Target: a bacterial sulfurtransferase

Target sequence: MNTELHEISPKAAWEMIKNDPRTVLIDVRSSMEYLFVGHPKGAVHVPWIDEPDWDINPHFTTDVRKLMLGGLSCDKEDGCVPVILICRSGKRSREAGEVLVENGLKNIYNIDEGFEGELDDDHHRSTVGGWRFHGLPWEQC

Starting minibinder sequence: SEKAIVKEILKLGGVSKEEAKKLFDKYKEKYDKLEGDSSPENDRIVAANLLKEIAKKNPEAEELYKEVIKKGILRKVVDVLLDELENPGFSL

Computed backbone of the complex, before any changes:
Amino acid sequence: MNTELHEISPKAAWEMIKNDPRTVLIDVRSSMEYLFVGHPKGAVHVPWIDEPDWDINPHFTTDVRKLMLGGLSCDKEDGCVPVILICRSGKRSREAGEVLVENGLKNIYNIDEGFEGELDDDHHRSTVGGWRFHGLPWEQC
Amino acid sequence: SEKAIVKEILKLGGVSKEEAKKLFDKYKEKYDKLEGDSSPENDRIVAANLLKEIAKKNPEAEELYKEVIKKGILRKVVDVLLDELENPGFSL
């Protein structure tokens, strides 16, 4: 009813990051997806669901708040910097974002295409959408 | 070689190829259900996770795993692991 989770494209998210360097991009995927598959350049890793238990991180909201307080956090009442969430295809990050909003965090954005994007008809990713499909900066191990 | 690395990590971790296959199938079921789909990309992610979990069982295996990361060859090692799991009865 108050602040809602915002949905944005990968390109819009990159423009936000370029236009406001205080913007925090959070990758909520598992550690192995972050490391092995790769991640957006500059993303901070705060897993929503991670190996080996594959359970929802019970400290997720607290972990995000600590990151924001660590120098990239809100400096005034409603002057919170944007927090942008990304996962594989937008589903996990939407769930994570909804929890943040439910717990009172403001200016929360979900990248609706994710990092890898949706599967195409041949069951391949990054061919019809996602951070990588749009040629945005990313790294992998 | 990447094959030697995979074999050494399994040996040090005390995990047979058959046991690794059972763990892989278990992790795959959980991950594919989380994603709501199945794909070769899912299998690579699961195999990478499996390699990490096996390596954690032994300090020497863990050091080998860290070297794989440092050398930037994790993807090649994972592909070898997947091949070994698909053909557990074959020796290379």

All structures and effects on binding were computed, not measured experimentally.

## Trial 1

E53Q replaced binder Glu53, which lay against target Pro52, and Y65F replaced Tyr65, which grazed target Met32 and Leu35. Together they were a predicted improvement for binding, and this design became the parent. Gln53 stayed on Pro52 and Phe65 settled against Met32, while binder Tyr27 reached target Pro52 and binder Lys30 paired with target Asp53. Less polar side chains may have suited proline and methionine, but neither replacement was tested alone.

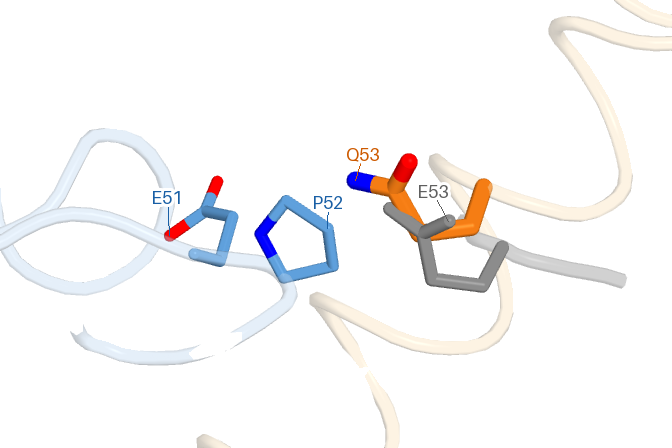
E53Q beside target Glu51 and Pro52, with the old side chain gray, the new one orange and target residues blue. Throughout, dashed lines are the polar contacts of just the one model drawn; only those that persist from model to model count as bonds in the text.

## Trial 2

L34I, D37L and N42L altered binder Leu34, nestled against target Ile49, Trp54 and Arg92; binder Asp37, which touched target Leu119 and paired with Arg125; and binder Asn42, hydrogen-bonded to target Arg88. Predicted affinity was sharply down. No reliable complex emerged, though losing polar partners for the target's arginines was a plausible cause.

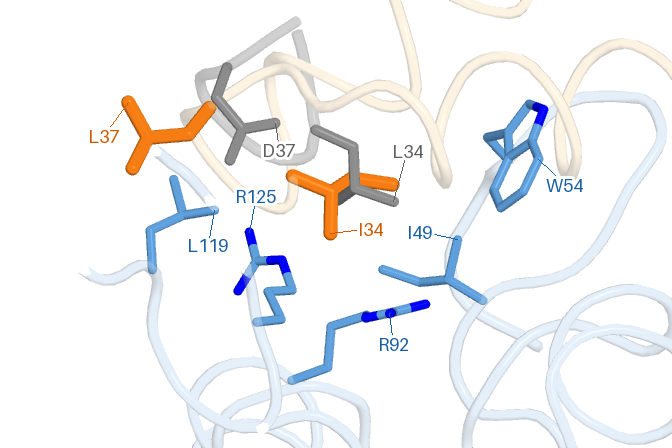
L34I and D37L with target Ile49, Trp54, Arg92, Leu119 and Arg125.

## Trial 3

E41K changed binder Glu41, which skimmed target Phe36, Val37 and Arg88. K52L removed a lysine that rested on target Met32 and formed a salt bridge with Glu51. The resulting binder was predicted to underperform the parent badly. It could not be placed confidently, perhaps partly because leucine cannot balance the charge of Glu51.

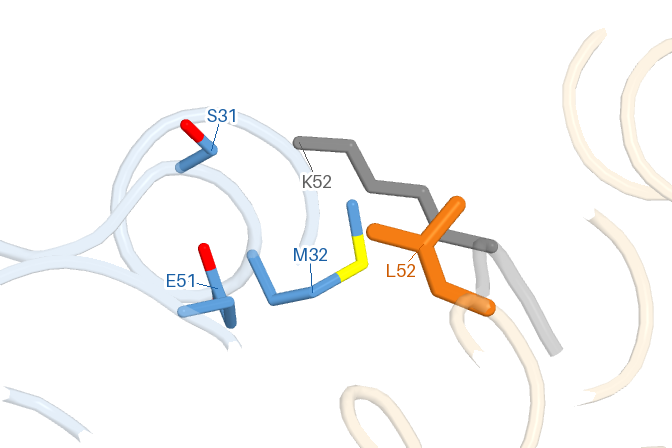
K52L near target Ser31, Met32 and Glu51.

## Trial 4

R44E and R75H replaced binder arginines lying on target Phe36, while I45L changed a residue touching target Glu33 and Val37. Under these replacements, modelled affinity fell steeply. Glu44 and His75 still met Phe36, His75 hydrogen-bonded to its backbone and to target Gln140, and Leu45 lay on target Met32 and Glu33. These contacts did not explain the loss.

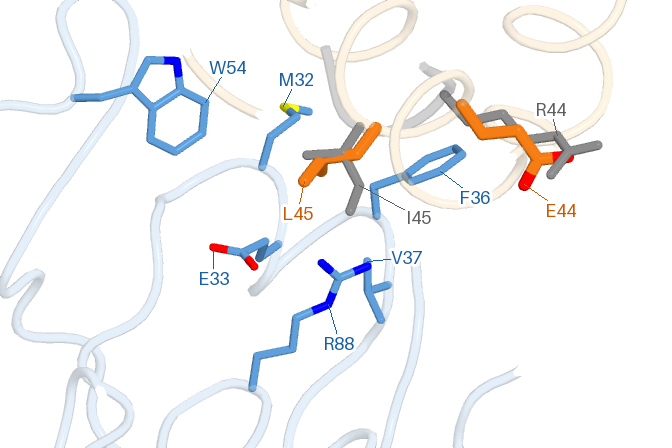
I45L and R44E among target Met32, Glu33, Phe36 and Val37.

## Trial 5

Q53V and R75Y changed binder residues resting on target Pro52 and Phe36, respectively. The variant was dropped, with much weaker predicted binding. Both new side chains kept those partners, but binder Ile69 lost target Cys141, possibly because the neighboring helices shifted.

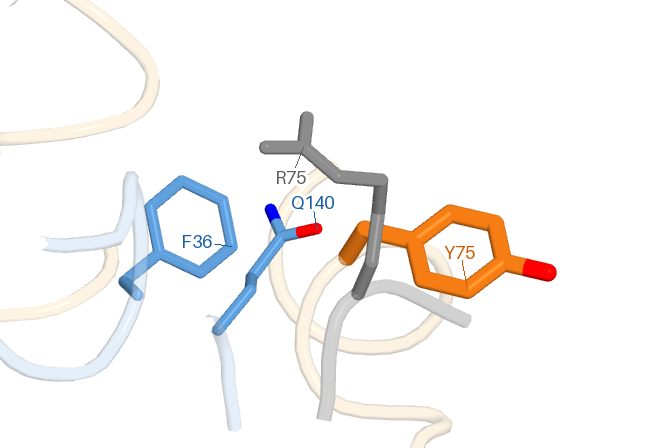
R75Y beside target Phe36 and Gln140.

## Trial 6

K26N, D37F and N49L replaced the binder's salt-bridge partners for target Asp53 and Arg125, and an asparagine against target Glu51. For this combination, computed binding was far lower. Leu49 stayed on Glu51, but Asn26 and Phe37 found no stable partners, and binder Tyr27, Lys30 and Tyr31 also lost contacts. Removing the charge pairs probably loosened the binder's second helix and the following loop.

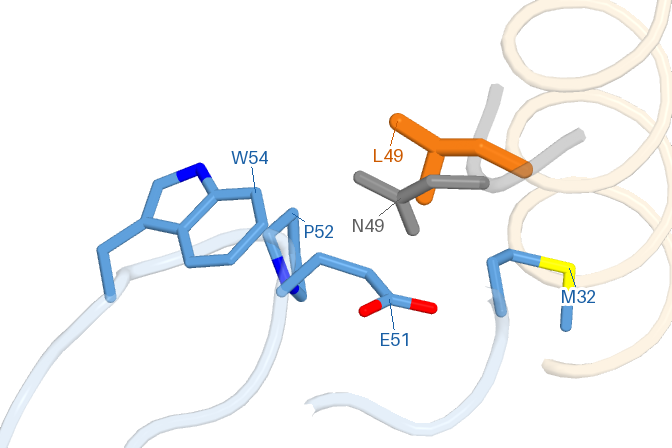
N49L with target Met32, Glu51, Pro52 and Trp54.

## Trial 7

L34D changed the binder leucine against target Ile49, Trp54 and Arg92, and R75K changed the arginine on target Phe36. The pair was a large predicted setback for binding. The bound arrangement was uncertain, but placing a carboxylate beside isoleucine and tryptophan would likely be costly.

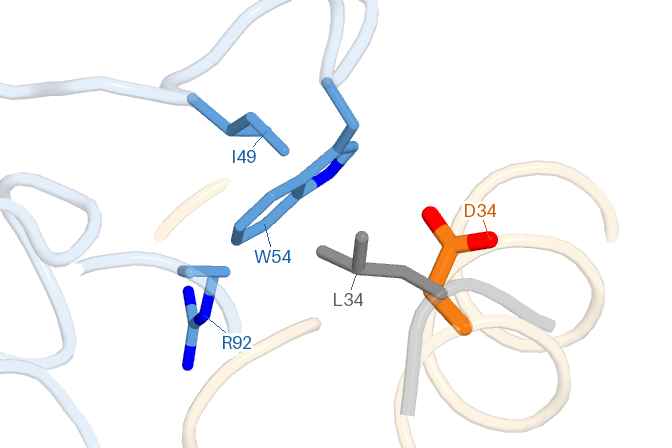
L34D facing target Ile49, Trp54 and Arg92.

## Trial 8

N49H and L74V altered binder residues touching target Glu51 and Phe36, respectively. The affinity prediction came back down. His49 hydrogen-bonded to target Ser30 and Glu51 and reached Met32 and Trp54, while Val74 remained on Phe36. Burying a polar ring or shortening the leucine may have cost more than the added contacts returned.

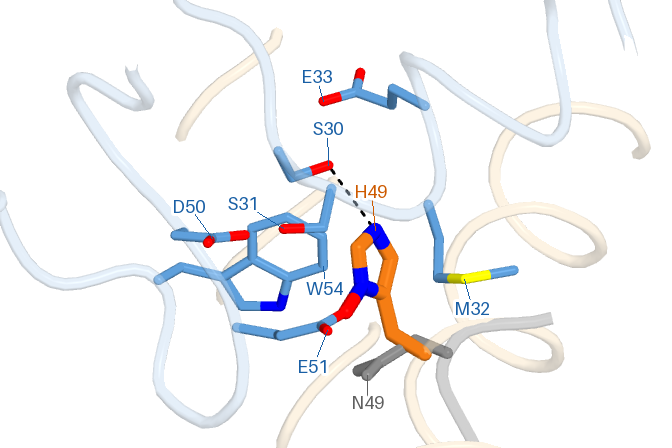
N49H among target Ser30, Met32, Glu51 and Trp54.

## Trial 9

K30R, K52E and L74Y changed binder Lys30, on target Asp53 and Trp54; binder Lys52, on target Met32 and Glu51; and binder Leu74, on target Phe36. This binder was expected to fall far short of the parent. Arg30 bonded to the target backbone and Asp55, and Tyr74 reached Met32, but binder Glu35 lost target Arg125. Glu52 sat near target Glu51, probably turning an attraction into repulsion.

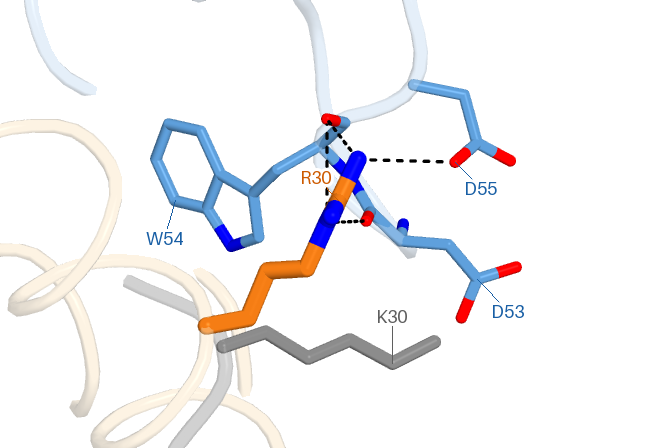
K30R alongside target Asp53, Trp54 and Asp55.

## Trial 10

E35I replaced binder Glu35, which lay near target Glu33 and paired with Arg88, Arg92 and Arg125. K52E and L74Y again changed the partners of target Glu51 and Phe36. Under this set, predicted affinity dropped sharply. No dependable binding mode was found, and leaving the arginine cluster without its glutamate may have compounded repulsion at Glu51.

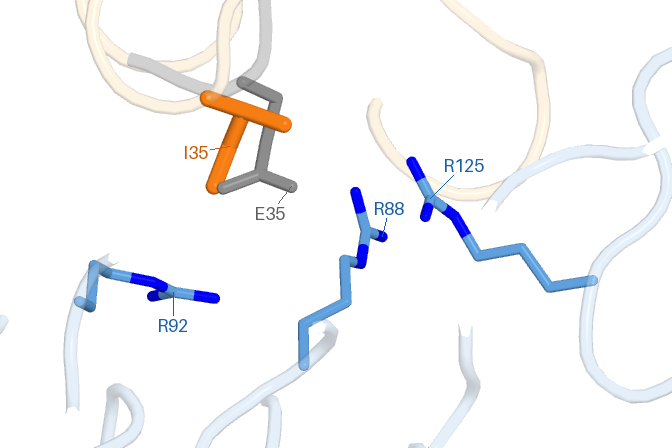
E35I facing target Arg88, Arg92 and Arg125.

## Trial 11

R44Y, N49W and Q53I altered binder residues on target Phe36, Glu51 and Pro52, respectively. The variant was discarded, being predicted to bind far worse. Its contacts could not be assigned reliably, though tryptophan may have been too bulky for position 49.

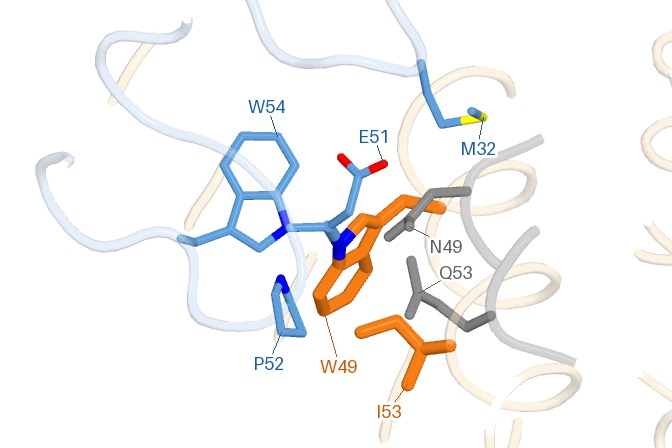
N49W and Q53I near target Met32, Glu51, Pro52 and Trp54.

## Trial 12

R44Q, I45L and N49V changed binder Arg44, on target Phe36; binder Ile45, on target Glu33 and Val37; and binder Asn49, on target Glu51. For these replacements, predicted binding was much higher, and all were carried into the new parent.

Gln44 kept Phe36, while Leu45 and Val49 both reached target Met32 and retained Glu33 and Glu51, respectively. Binder Ile69 gained target Leu35, and binder Arg75 bonded to the Phe36 backbone. Better nonpolar cover for Met32 may have outweighed losing binder Ala48's contact with it and salt bridges to target Asp53 and Arg125. I45L had also appeared in trial 4, so it did not guarantee a gain.

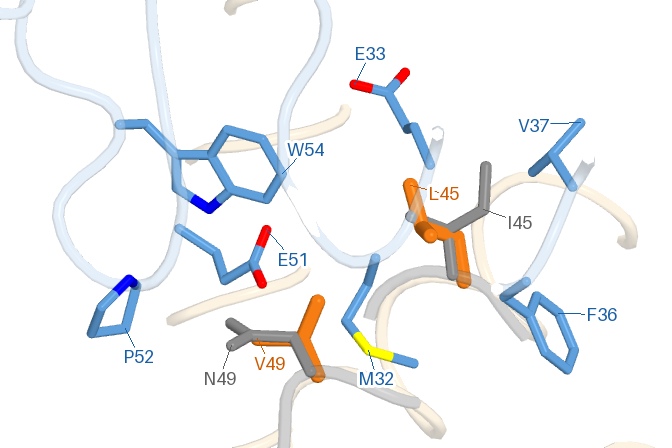
I45L and N49V with target Met32, Glu33, Val37 and Glu51.

## Trial 13

S38L changed a binder loop serine that brushed target His123, and I69R changed an isoleucine against target Leu35 and Cys141. Introduced together, they were a major setback for modelled binding. Leu38 found no lasting partner, Arg69 kept only Leu35, and binder Tyr27 left target Pro52. A charged side chain probably suited the nonpolar patch at Leu35 and Cys141 poorly.

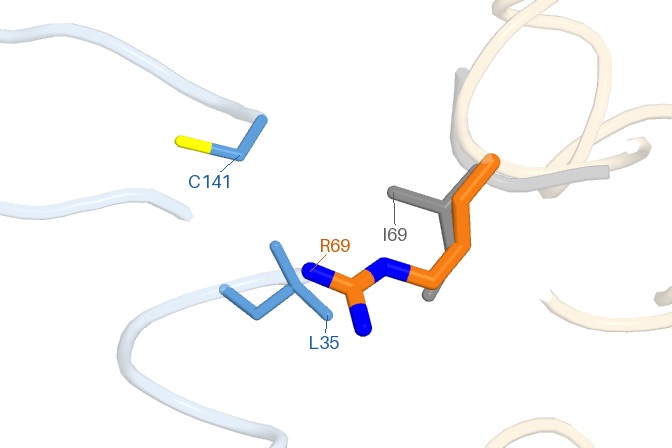
I69R beside target Leu35 and Cys141.

## Trial 14

K30R and L34D changed binder residues on target Trp54, the leucine also touching Ile49 and Arg92. R75Y replaced an arginine that lay on target Phe36 and bonded to its backbone. Computed affinity was far down. Arg30 held Trp54, but Asp34 only grazed it, Tyr75 scarcely reached Phe36, and binder Tyr27 and Tyr31 lost target Pro52 and Glu33. Looser packing around both target rings was the likely cause.

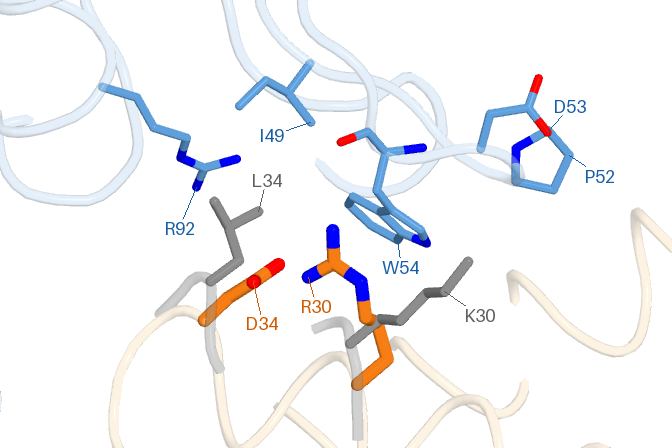
K30R and L34D with target Ile49, Trp54 and Arg92.

## Trial 15

E63K and E84Y changed binder glutamates with no consistent target contact, and R75H changed the arginine bonded to target Phe36. This binder was predicted to outbind the parent and took its place. His75 preserved both the packing and the backbone hydrogen bond, while Lys63 and Tyr84 stayed off the interface, so the contacts left the gain unexplained. With I45L and R75H now both accepted, R44E became the main suspect in trial 4, although the parents differed.

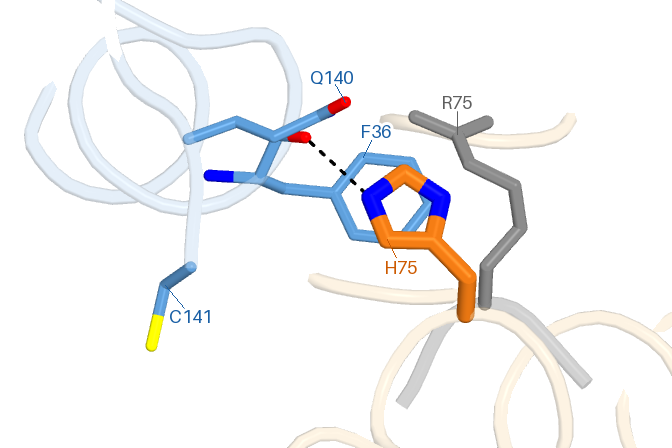
R75H near target Phe36, Gln140 and Cys141.

## Trial 16

K30R, K52I and L74K altered binder Lys30, on target Trp54; binder Lys52, on target Met32 and paired with Glu51; and binder Leu74, on target Phe36. Under these replacements, expected affinity went down steeply. Arg30 added bonds to the target backbone and Asp55, but Ile52 kept only Met32, and Lys74 brought a charge beside Phe36. Losing the Glu51 salt bridge probably contributed, since every design lacking Lys52 fared much worse.

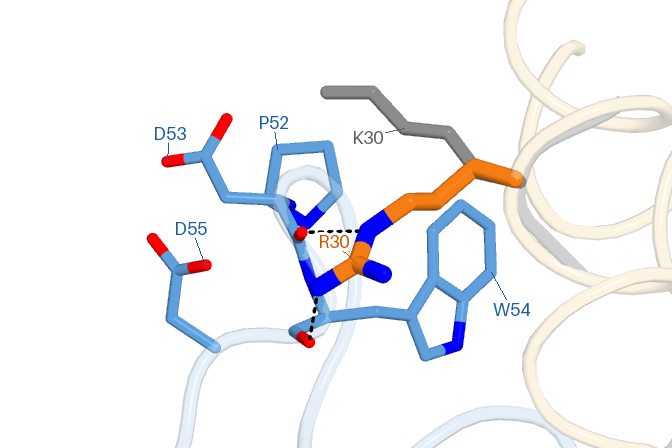
K30R with target Pro52, Asp53, Trp54 and Asp55.

## Final design

The best design came from trial 15 and carried R44Q, I45L, N49V, E53Q, E63K, Y65F, R75H and E84Y. It was predicted to bind far better than the starting design, with a confidently modelled interface.

Final sequence: SEKAIVKEILKLGGVSKEEAKKLFDKYKEKYDKLEGDSSPENDQLVAAVLLKQIAKKNPEAEKLFKEVIKKGILHKVVDVLLDYLENPGFSL

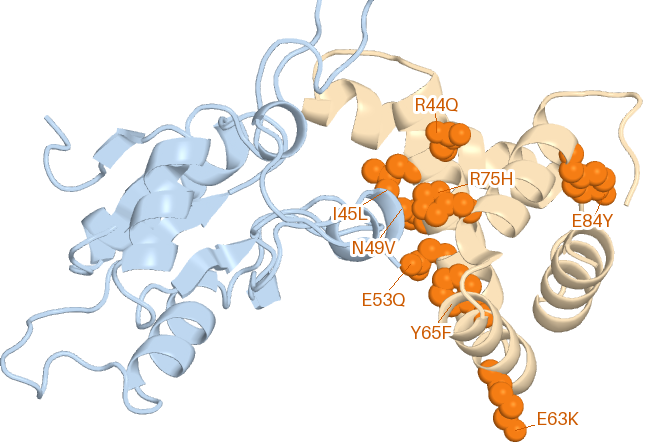
The whole final complex, with the target pale blue, the binder pale orange and side chains that differ from the start as orange spheres.

## What the predictions favored

Replacements always came in groups, so preferences at single positions are inferences. The predictions favored nonpolar binder side chains on the target's hydrophobic patches: Leu34 on Ile49 and Trp54, Leu45 and a compact Val49 on Met32, Ile69 on Leu35 and Cys141, and Ala48, Leu74 and Val78 around Phe36. Neutral glutamines suited binder positions 44 and 53, and His75 supplied a hydrogen bond to the Phe36 backbone.

They also favored keeping partners for the target's charges: binder Glu35 for Arg88 and Arg92, binder Asp37 for Arg125, and binder Lys52 for Glu51. Binder Tyr31 and Asn42 added hydrogen bonds to target Arg88, with the tyrosine also bonding to Glu33.

Designs were predicted to bind worse when they put charge at binder positions 34, 69 or 74, removed it from 35, 37 or 52, or carried glutamate at 44, a larger side chain at 49 or tyrosine at 75. Extra hydrogen bonds from binder Arg30 or His49 were not enough to improve any design that carried them.